Scientist: The target is the ribosomal silencing factor RsfS from a Paracoccaceae bacterium: MQEKSQKTLSTIRDCLEDNKAFDIIEIDLKGKTEEADFMLIATGSSKTQISAISQKVMIKLKKEKVLSKIEGIDNCDWVLIDAGDVILNLFKKEVRNFYDLEKFWGSSF

The starting design is an antibody Fv: VH: QVQLVQSGAEVKKPGSSVKVSCKAFGGTLISLAISWVRQAPGQGLEWMGRIVPALGTPNYAQKFQGRVTLIADKSTNTAYMELSSLRSEDTAVYYCAGGYAFGYFPNEAIWGQGTMVTVSS VL: DIQMTQSPSSLSASVGDRVTITCRASQGISSYLAWYQQKPEKAPKSLIYAASSLASGVPSRFSGSGSGTDFTLTISSLQPEDFATYYCQQGYSYTGTFGGGTKVEIK

In silico complex, binder last:
């Protein structure tokens, strides 16, 4: 269980790093919500890069037989990939600044 | 298309709290960013806060910080706004408004029908 | 919070008139601006989003323009059903502030 979510986390993180996503933040959600164990927050430089990274993440999750859902891929201002125990949020910079997720989840909340 | 339906009108005493519901039909709450807006009689629109259910994050207008709580219940497809320590100045119509969270912002909003909250001393 | 200044606060116009309403932000908000129409006793209705994109079902006589700090809603030929109050809203910051509204009345 913990090994599975750590493996999924590593898969997504490595994919983000390999494909030059930046400002990658990992948030431990255990004890804060029951919906997931980890959240990854990352920034892409363009809609095209965000689309490409998102598709590669989905391919890797499918190969590892991790059920996942994707939202926002049509527009690519913000893509959410829900991999069950791990949630990826991939933003354009201005959208990330707007939501300020690490302030909310990274604090004592 | 998505439709937002709000709970009915309420009459409250000063110092009490009110909890207004906003249920989504024809779509899921997780796809929306839900804003709460009020309008006092004869006045303009006043933004109170927003919750993004997919992210679980609320944001509040400074004026309401500490008195307002926004909740998203994904299992019932319902958002809630709770306003505490009510005063007569809180008498207003309260609206929820939802836009597709993963699209461009601001995007086209779908508005609930409004909930009249009357605070009478 | 970003202040939104809307002008005029009210105007009188006749059917067929071209109507222009302006909205000014206290800082740059890119194109993150929406326009709403509200009739008495009704919820607001989306007209324009992203400064210039027409909302679903909105007649083409409505148009929005601007970016940065200065924005305009234009009704090219006012119709009887357009007598209402109009609001702008910025979506750039967390707080989503509204302009004060513009009431459009029959002359």
């Amino acid at each position: 269980m913990q090994e599975k979510s750590q493996k999924t986390l590593s898969t997504i993180r490595d994919c983000l790093e390999d494909n030059k996503a930046f400002d990658i933040i990992e948030i431990d959600l255990k004890g804060k919500t029951e919906e997931a164990d980890f959240m990854l927050i990352a920034t892409g430089s363009s809609k095209t890069q965000i689309s490409a990274i998102s598709q590669k993440v989905m391919i890797k999750l499918k190969k590892e037989k991790v059920l996942s859902k994707i939202e926002g891929i049509d527009n690519c201002d913000w893509v959410l990939i829900d991999a069950g125990d791990v949630i990826l949020n991939l933003f354009k910079k201005e959208v990330r600044n707007f939501y300020d997720l690490e302030k909310f989840w990274g604090s004592s909340f | 298309q998505v439709q937002l339906v709000q709970s009915g009108a309420e009459v409250k005493k000063p110092g009490s709290s009110v909890k207004v519901s906003c249920k989504a039909f024809g779509g899921t709450l997780i796809s929306l960013a839900i804003s709460w807006v009020r309008q006092a009689p004869g006045q303009g629109l006043e933004w109170m806060g927003r919750i993004v259910p997919a992210l679980g994050t609320p944001n509040y207008a400074q004026k309401f910080q500490g008195r307002v709580t926004l909740i998203a219940d994904k299992s019932t497809n319902t958002a809630y706004m709770e306003l505490s320590s009510l005063r007569s100045e809180d008498t207003a119509v309260y609206y929820c408004a939802g836009g597709y969270a993963f699209g461009y912002f601001p995007n086209e909003a779908i508005w609930g029908q409004g909930t009249m909250v009357t605070v009478s001393s | 919070d970003i202040q939104m200044t809307q002008s005029p606060s009210s105007l009188s116009a006749s059917v067929g008139d071209r109507v222009t309403i302006t909205c000014r932000a206290s800082q740059g908000i890119s194109s993150y601006l929406a326009w709403y129409q509200q009739k008495p006793e009704k919820a607001p209705k989306s007209l324009i989003y992203a400064a210039s994109s027409l909302a679903s079902g909105v007649p083409s006589r409505f148009s929005g323009s601007g970016s940065g700090t200065d924005f305009t809603l234009t009704i090219s030929s006012l119709q009887p059903e357009d007598f209402a109050t109009y609001y702008c809203q910025q979506g750039y910051s967390y707080t989503g502030t509204f302009g004060g509204g513009t009431k459009v009345e029959i002359k």

How does it sit?

Colleague: Binder residues carry H: or L: for heavy or light chain, target residues have no prefix, and numbering is sequential along each chain. CDR-H2 lies against W78 and the helical residues Y99, L101, F104 and W105. In CDR-H3, H:F102 meets E71, G72, W78 and L80, while H:F105 meets V95, F98 and Y99. H:K74 forms a salt bridge with E35, and L:Y94 touches D100. All structures and outcomes here are predictions, so real binding may differ.

Scientist: Does H:P58T+H:G103S+L:S31K improve complementarity with the target?

Colleague: No, predicted binding worsens, so the start remains our reference. Originally H:P58 rests on F104, H:G103 grazes N75 and D77, and L:S31 has no steady partner. The mutant cannot be placed reliably, leaving the cause unclear.

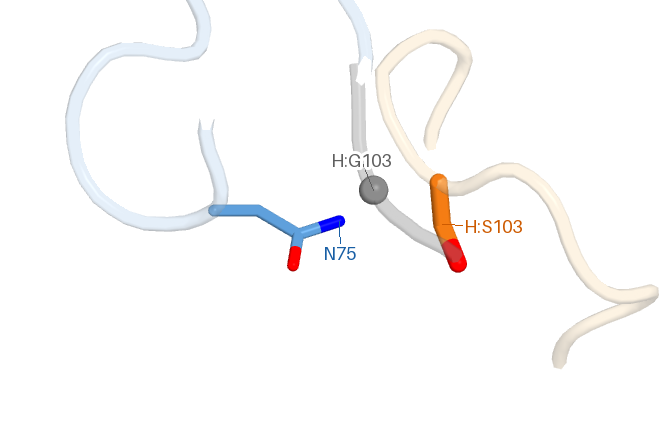
H:G103S beside N75, with the old side chain gray, the new one orange and target residues blue. Dashes in these pictures mark polar contacts in a single prediction; some don't hold up in repeat predictions, and the text doesn't count them.

Scientist: Does H:F102A+L:Y92W make the binder less effective?

Colleague: Yes, it is predicted to be less effective, with no dependable pose. Alanine removes the ring covering W78 and L80, a plausible cost, though enlarging L:Y92, which only brushes F98, may also matter.

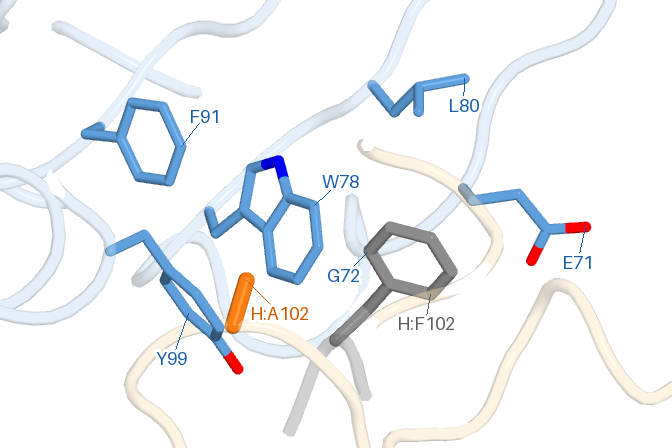
H:F102A overlaid on the reference pose, near E71, G72, W78 and L80.

Scientist: Does H:G56F raise, lower or preserve binding?

Colleague: It raises predicted binding and becomes the reference. This CDR-H2 glycine hardly reaches F104 and W105, whereas phenylalanine nestles among L29, T33, E35, M39 and I87, probably burying a largely nonpolar patch. H:A54 also gains a backbone hydrogen bond to N89, and L:Y94 reaches K103.

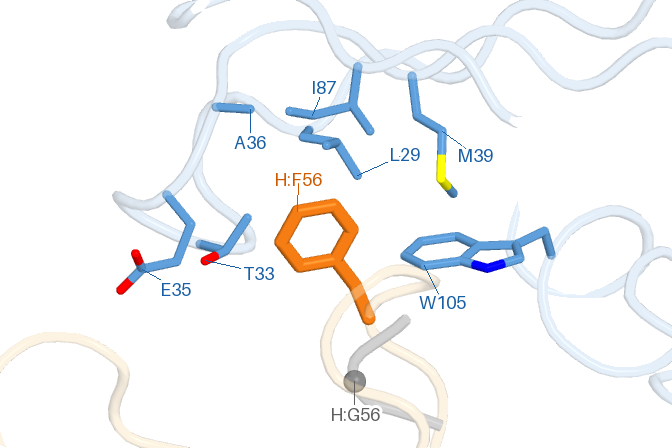
H:G56F with L29, T33, E35, M39 and I87.

Scientist: Is H:F56A enhancing, neutral or detrimental for affinity?

Colleague: Strongly detrimental in the prediction, with no trustworthy placement. A methyl group presumably cannot fill the space between L29, M39 and I87, which fits glycine also trailing phenylalanine.

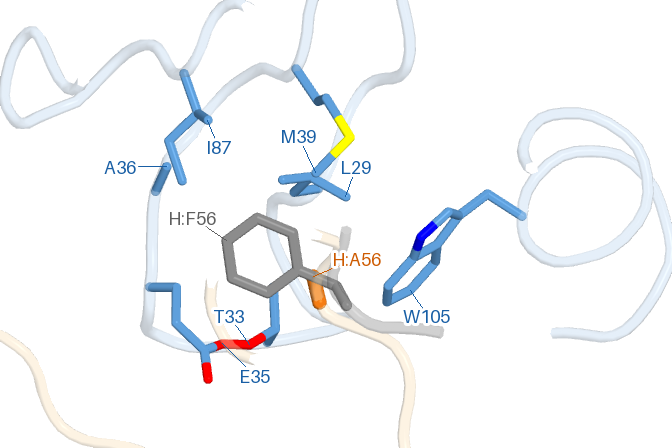
H:F56A with L29, T33, E35, M39 and I87.

Scientist: Does H:Y100H+H:F102K improve the fit?

Colleague: No, modelled binding worsens sharply, and the pose is uncertain. H:Y100 only skims E71 and G72, while H:F102 covers W78 and L80. A charged lysine probably suits those hydrophobic strand residues poorly, although the histidine may share the blame.

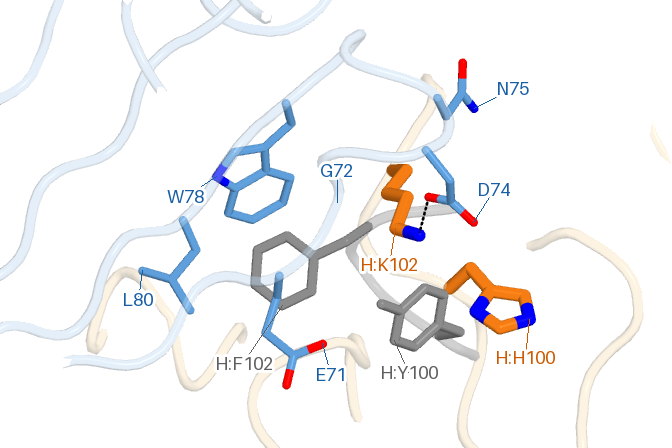
H:Y100H+H:F102K near E71, G72, W78 and L80.

Scientist: Does H:G103V+L:Y94H render the binder less effective?

Colleague: Yes, less effective, as computed. Valine grazes N75 just as glycine does. In CDR-L3, histidine trades tyrosine's packing and hydrogen bond with K103 for a bond to the F98 backbone. Despite gains at E35 and V95, heavy-chain contacts with F91, F98 and Y99 are lost, which may tip the balance.

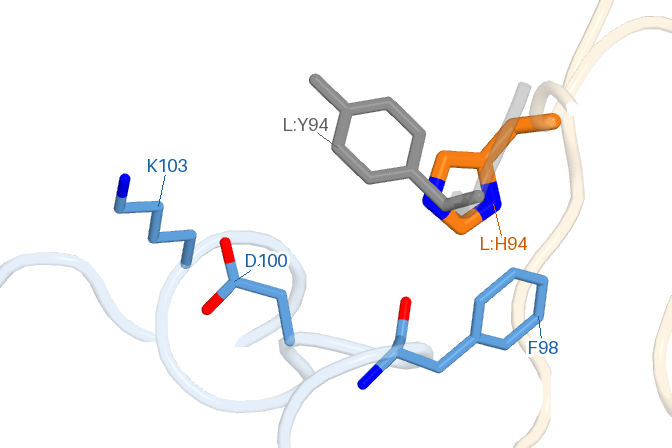
L:Y94H with F98, D100 and K103.

Scientist: What does H:P58T+H:Y104W do to binding?

Colleague: It raises predicted binding, and both mutations join the reference. The contacts don't explain why: before and after, H:58 only brushes F104 and H:104 only brushes N75, while L:Y94 loses its hydrogen bond to K103.

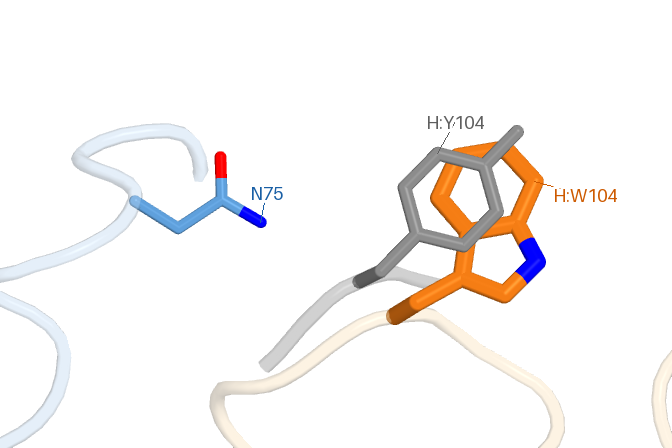
H:Y104W beside N75.

Scientist: How would you classify H:L55Q+H:T58F+L:Y94D?

Colleague: Highly detrimental to expected affinity, with no settled pose. H:L55 sits among W78, N89, F91, Y99 and L101, whereas the other two positions hardly engage the target. Polar glutamine in that aromatic pocket is the likeliest problem, though it isn't tested alone.

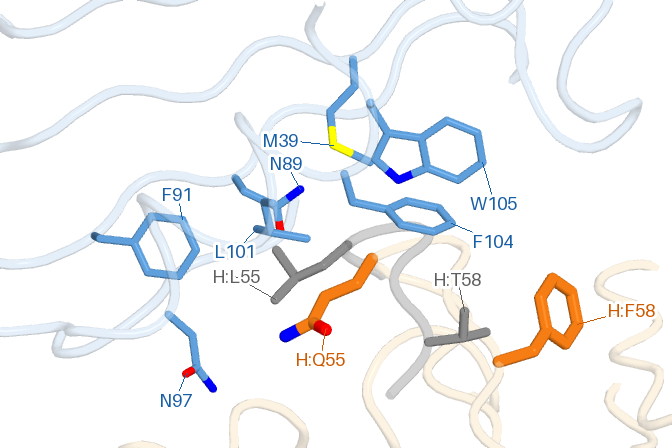
H:L55Q+H:T58F with N89, F91, L101, F104 and W105.

Scientist: Does H:L55Y improve complementarity?

Colleague: No, predicted binding is far worse, and no reliable arrangement emerges. Tyrosine may be too bulky, or its hydroxyl too polar, for the pocket leucine fills between W78, F91 and L101.

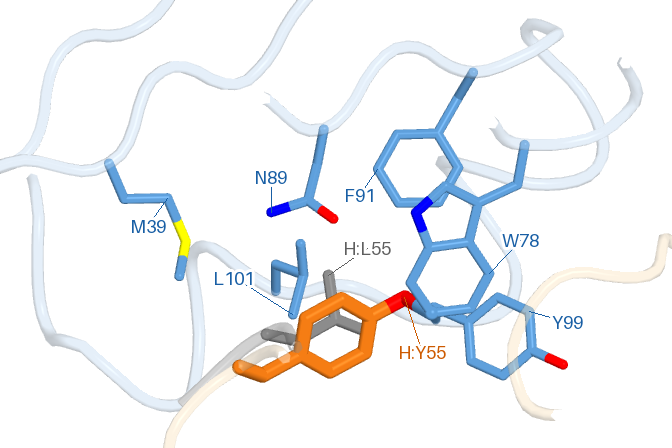
H:L55Y among W78, N89, F91, Y99 and L101.

Scientist: Is the binder less effective with H:Y100F+H:F105S?

Colleague: Yes, it is expected to be. H:100 loses its faint touch on G72, and serine gives up H:F105's packing against F98. Either the missing hydroxyl or the missing ring in CDR-H3 could be responsible.

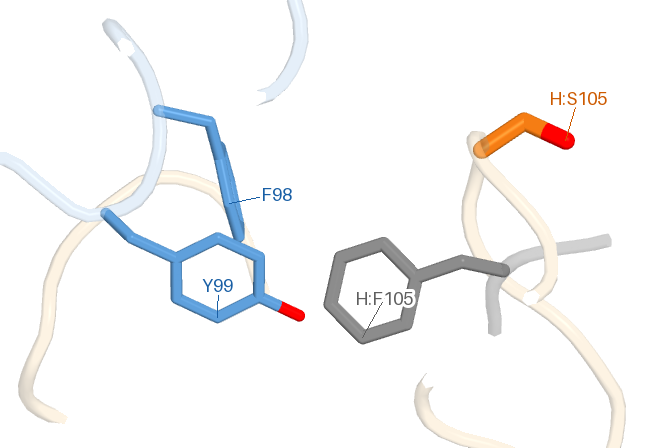
H:F105S with F98 and Y99.

Scientist: Does H:V52I+H:G103D raise, lower or preserve binding?

Colleague: It raises computed binding, and the pair is carried forward. Valine scarcely reaches W78, while the larger isoleucine rests against Y99. Aspartate, like glycine, just grazes N75. The added nonpolar contact may help, but neither mutation is isolated, and H:A54 and H:F105 lose their packing with W78 and F98, respectively.

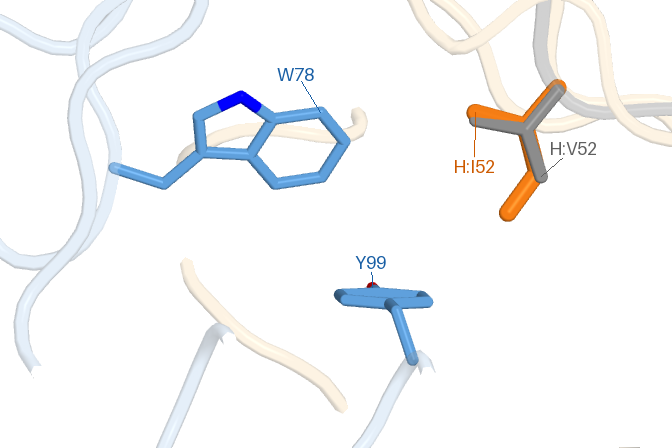
H:V52I with W78 and Y99.

Scientist: Is H:I30M+H:A54T+H:T57R enhancing, neutral or detrimental?

Colleague: Severely detrimental to predicted affinity. Methionine loosens CDR-H1's contact with L80. Threonine at H:54 adds contact with W78 and another hydrogen bond to N89, and arginine exchanges packing against F104 for a bond to the Y99 backbone. The new polar bonds apparently don't repay the lost packing.

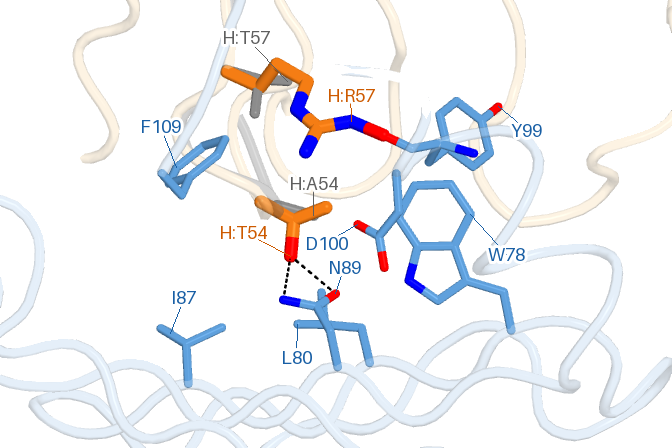
H:A54T+H:T57R with W78, L80, N89 and Y99.

Scientist: Does H:F102L improve the fit at the interface?

Colleague: No, modelled binding is about unchanged, so the reference stays. Leucine keeps E71, W78 and L80 but not G72, suggesting that hydrophobic bulk suffices without a ring. Elsewhere, hydrogen bonds form to E71, E35 and G84, while H:I52 and H:L55 slip off Y99.

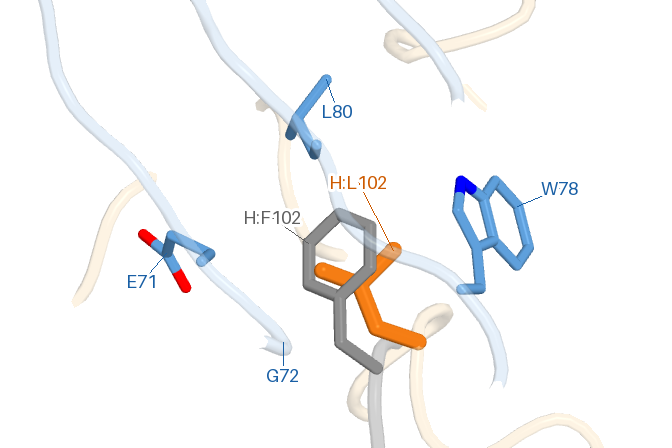
H:F102L with E71, G72, W78 and L80.

Scientist: Does H:T28S+H:A33E+H:F102L make the binder less effective?

Colleague: No, it is predicted to be more effective and becomes the reference. Leucine again holds E71, W78 and L80. Since it is neutral alone, the CDR-H1 mutations probably contribute, perhaps indirectly: H:28 remains marginal beside E71, and H:33 still lacks a steady partner. Nearby, H:I30 gains I87 and H:S31 hydrogen-bonds to E71, while framework H:K74 bonds to the E35 backbone.

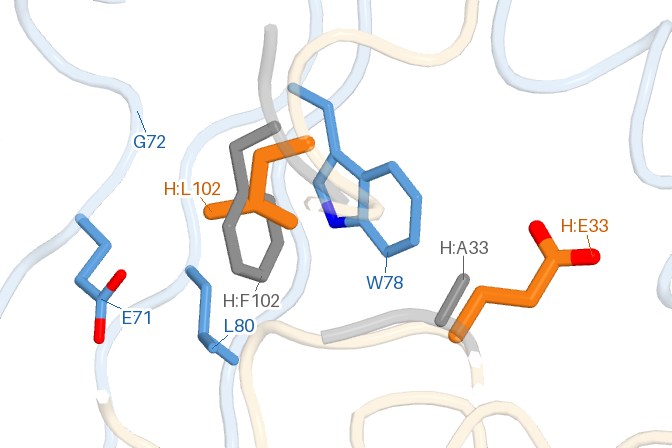
H:A33E+H:F102L with E71, G72, W78 and L80.

Scientist: Does H:F105L raise, lower or preserve binding?

Colleague: It roughly preserves predicted binding and isn't kept. In this reference phenylalanine only skims N75, and leucine makes no lasting contact, so there seems little to lose.

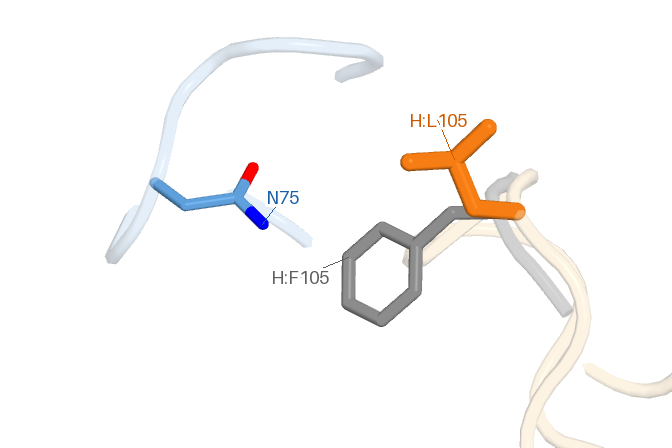
H:F105L beside N75.

Scientist: Which design is best overall?

Colleague: The one carrying H:T28S+H:A33E+H:V52I+H:G56F+H:P58T+H:F102L+H:G103D+H:Y104W, which has a confidently modelled interface and is predicted to bind far better than the start: VH: QVQLVQSGAEVKKPGSSVKVSCKAFGGSLISLEISWVRQAPGQGLEWMGRIIPALFTTNYAQKFQGRVTLIADKSTNTAYMELSSLRSEDTAVYYCAGGYALDWFPNEAIWGQGTMVTVSS VL: DIQMTQSPSSLSASVGDRVTITCRASQGISSYLAWYQQKPEKAPKSLIYAASSLASGVPSRFSGSGSGTDFTLTISSLQPEDFATYYCQQGYSYTGTFGGGTKVEIK

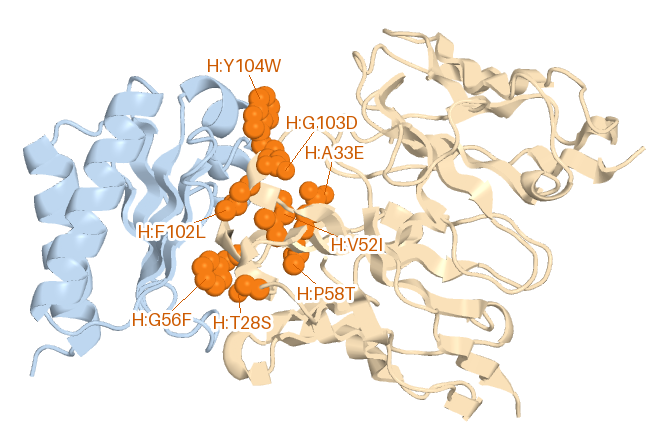
The final complex, with the target pale blue, the binder pale orange and side chains that differ from the start as orange spheres.

Scientist: What does this target want from a binder?

Colleague: The predictions favor a hydrophobic core built on CDR-H2: phenylalanine at H:56 against L29, M39 and I87, and leucine at H:55 among W78, F91, Y99 and L101. H:102 takes leucine or phenylalanine over W78 and L80. In the final model, H:I30, H:I52 and H:T57 extend the packing, and H:W104 lies against V95, F98 and Y99 while hydrogen-bonding to D77. Polar contacts complete the site: H:S31 and H:Y100 with E71, the H:A54 backbone with N89, and H:K74 with D82.

The predictions disfavor a small residue at H:56 and tyrosine at H:55. With less certainty, because these come in combinations, they also argue against glutamine at H:55, alanine or lysine at H:102, and trading nonpolar packing for extra hydrogen bonds.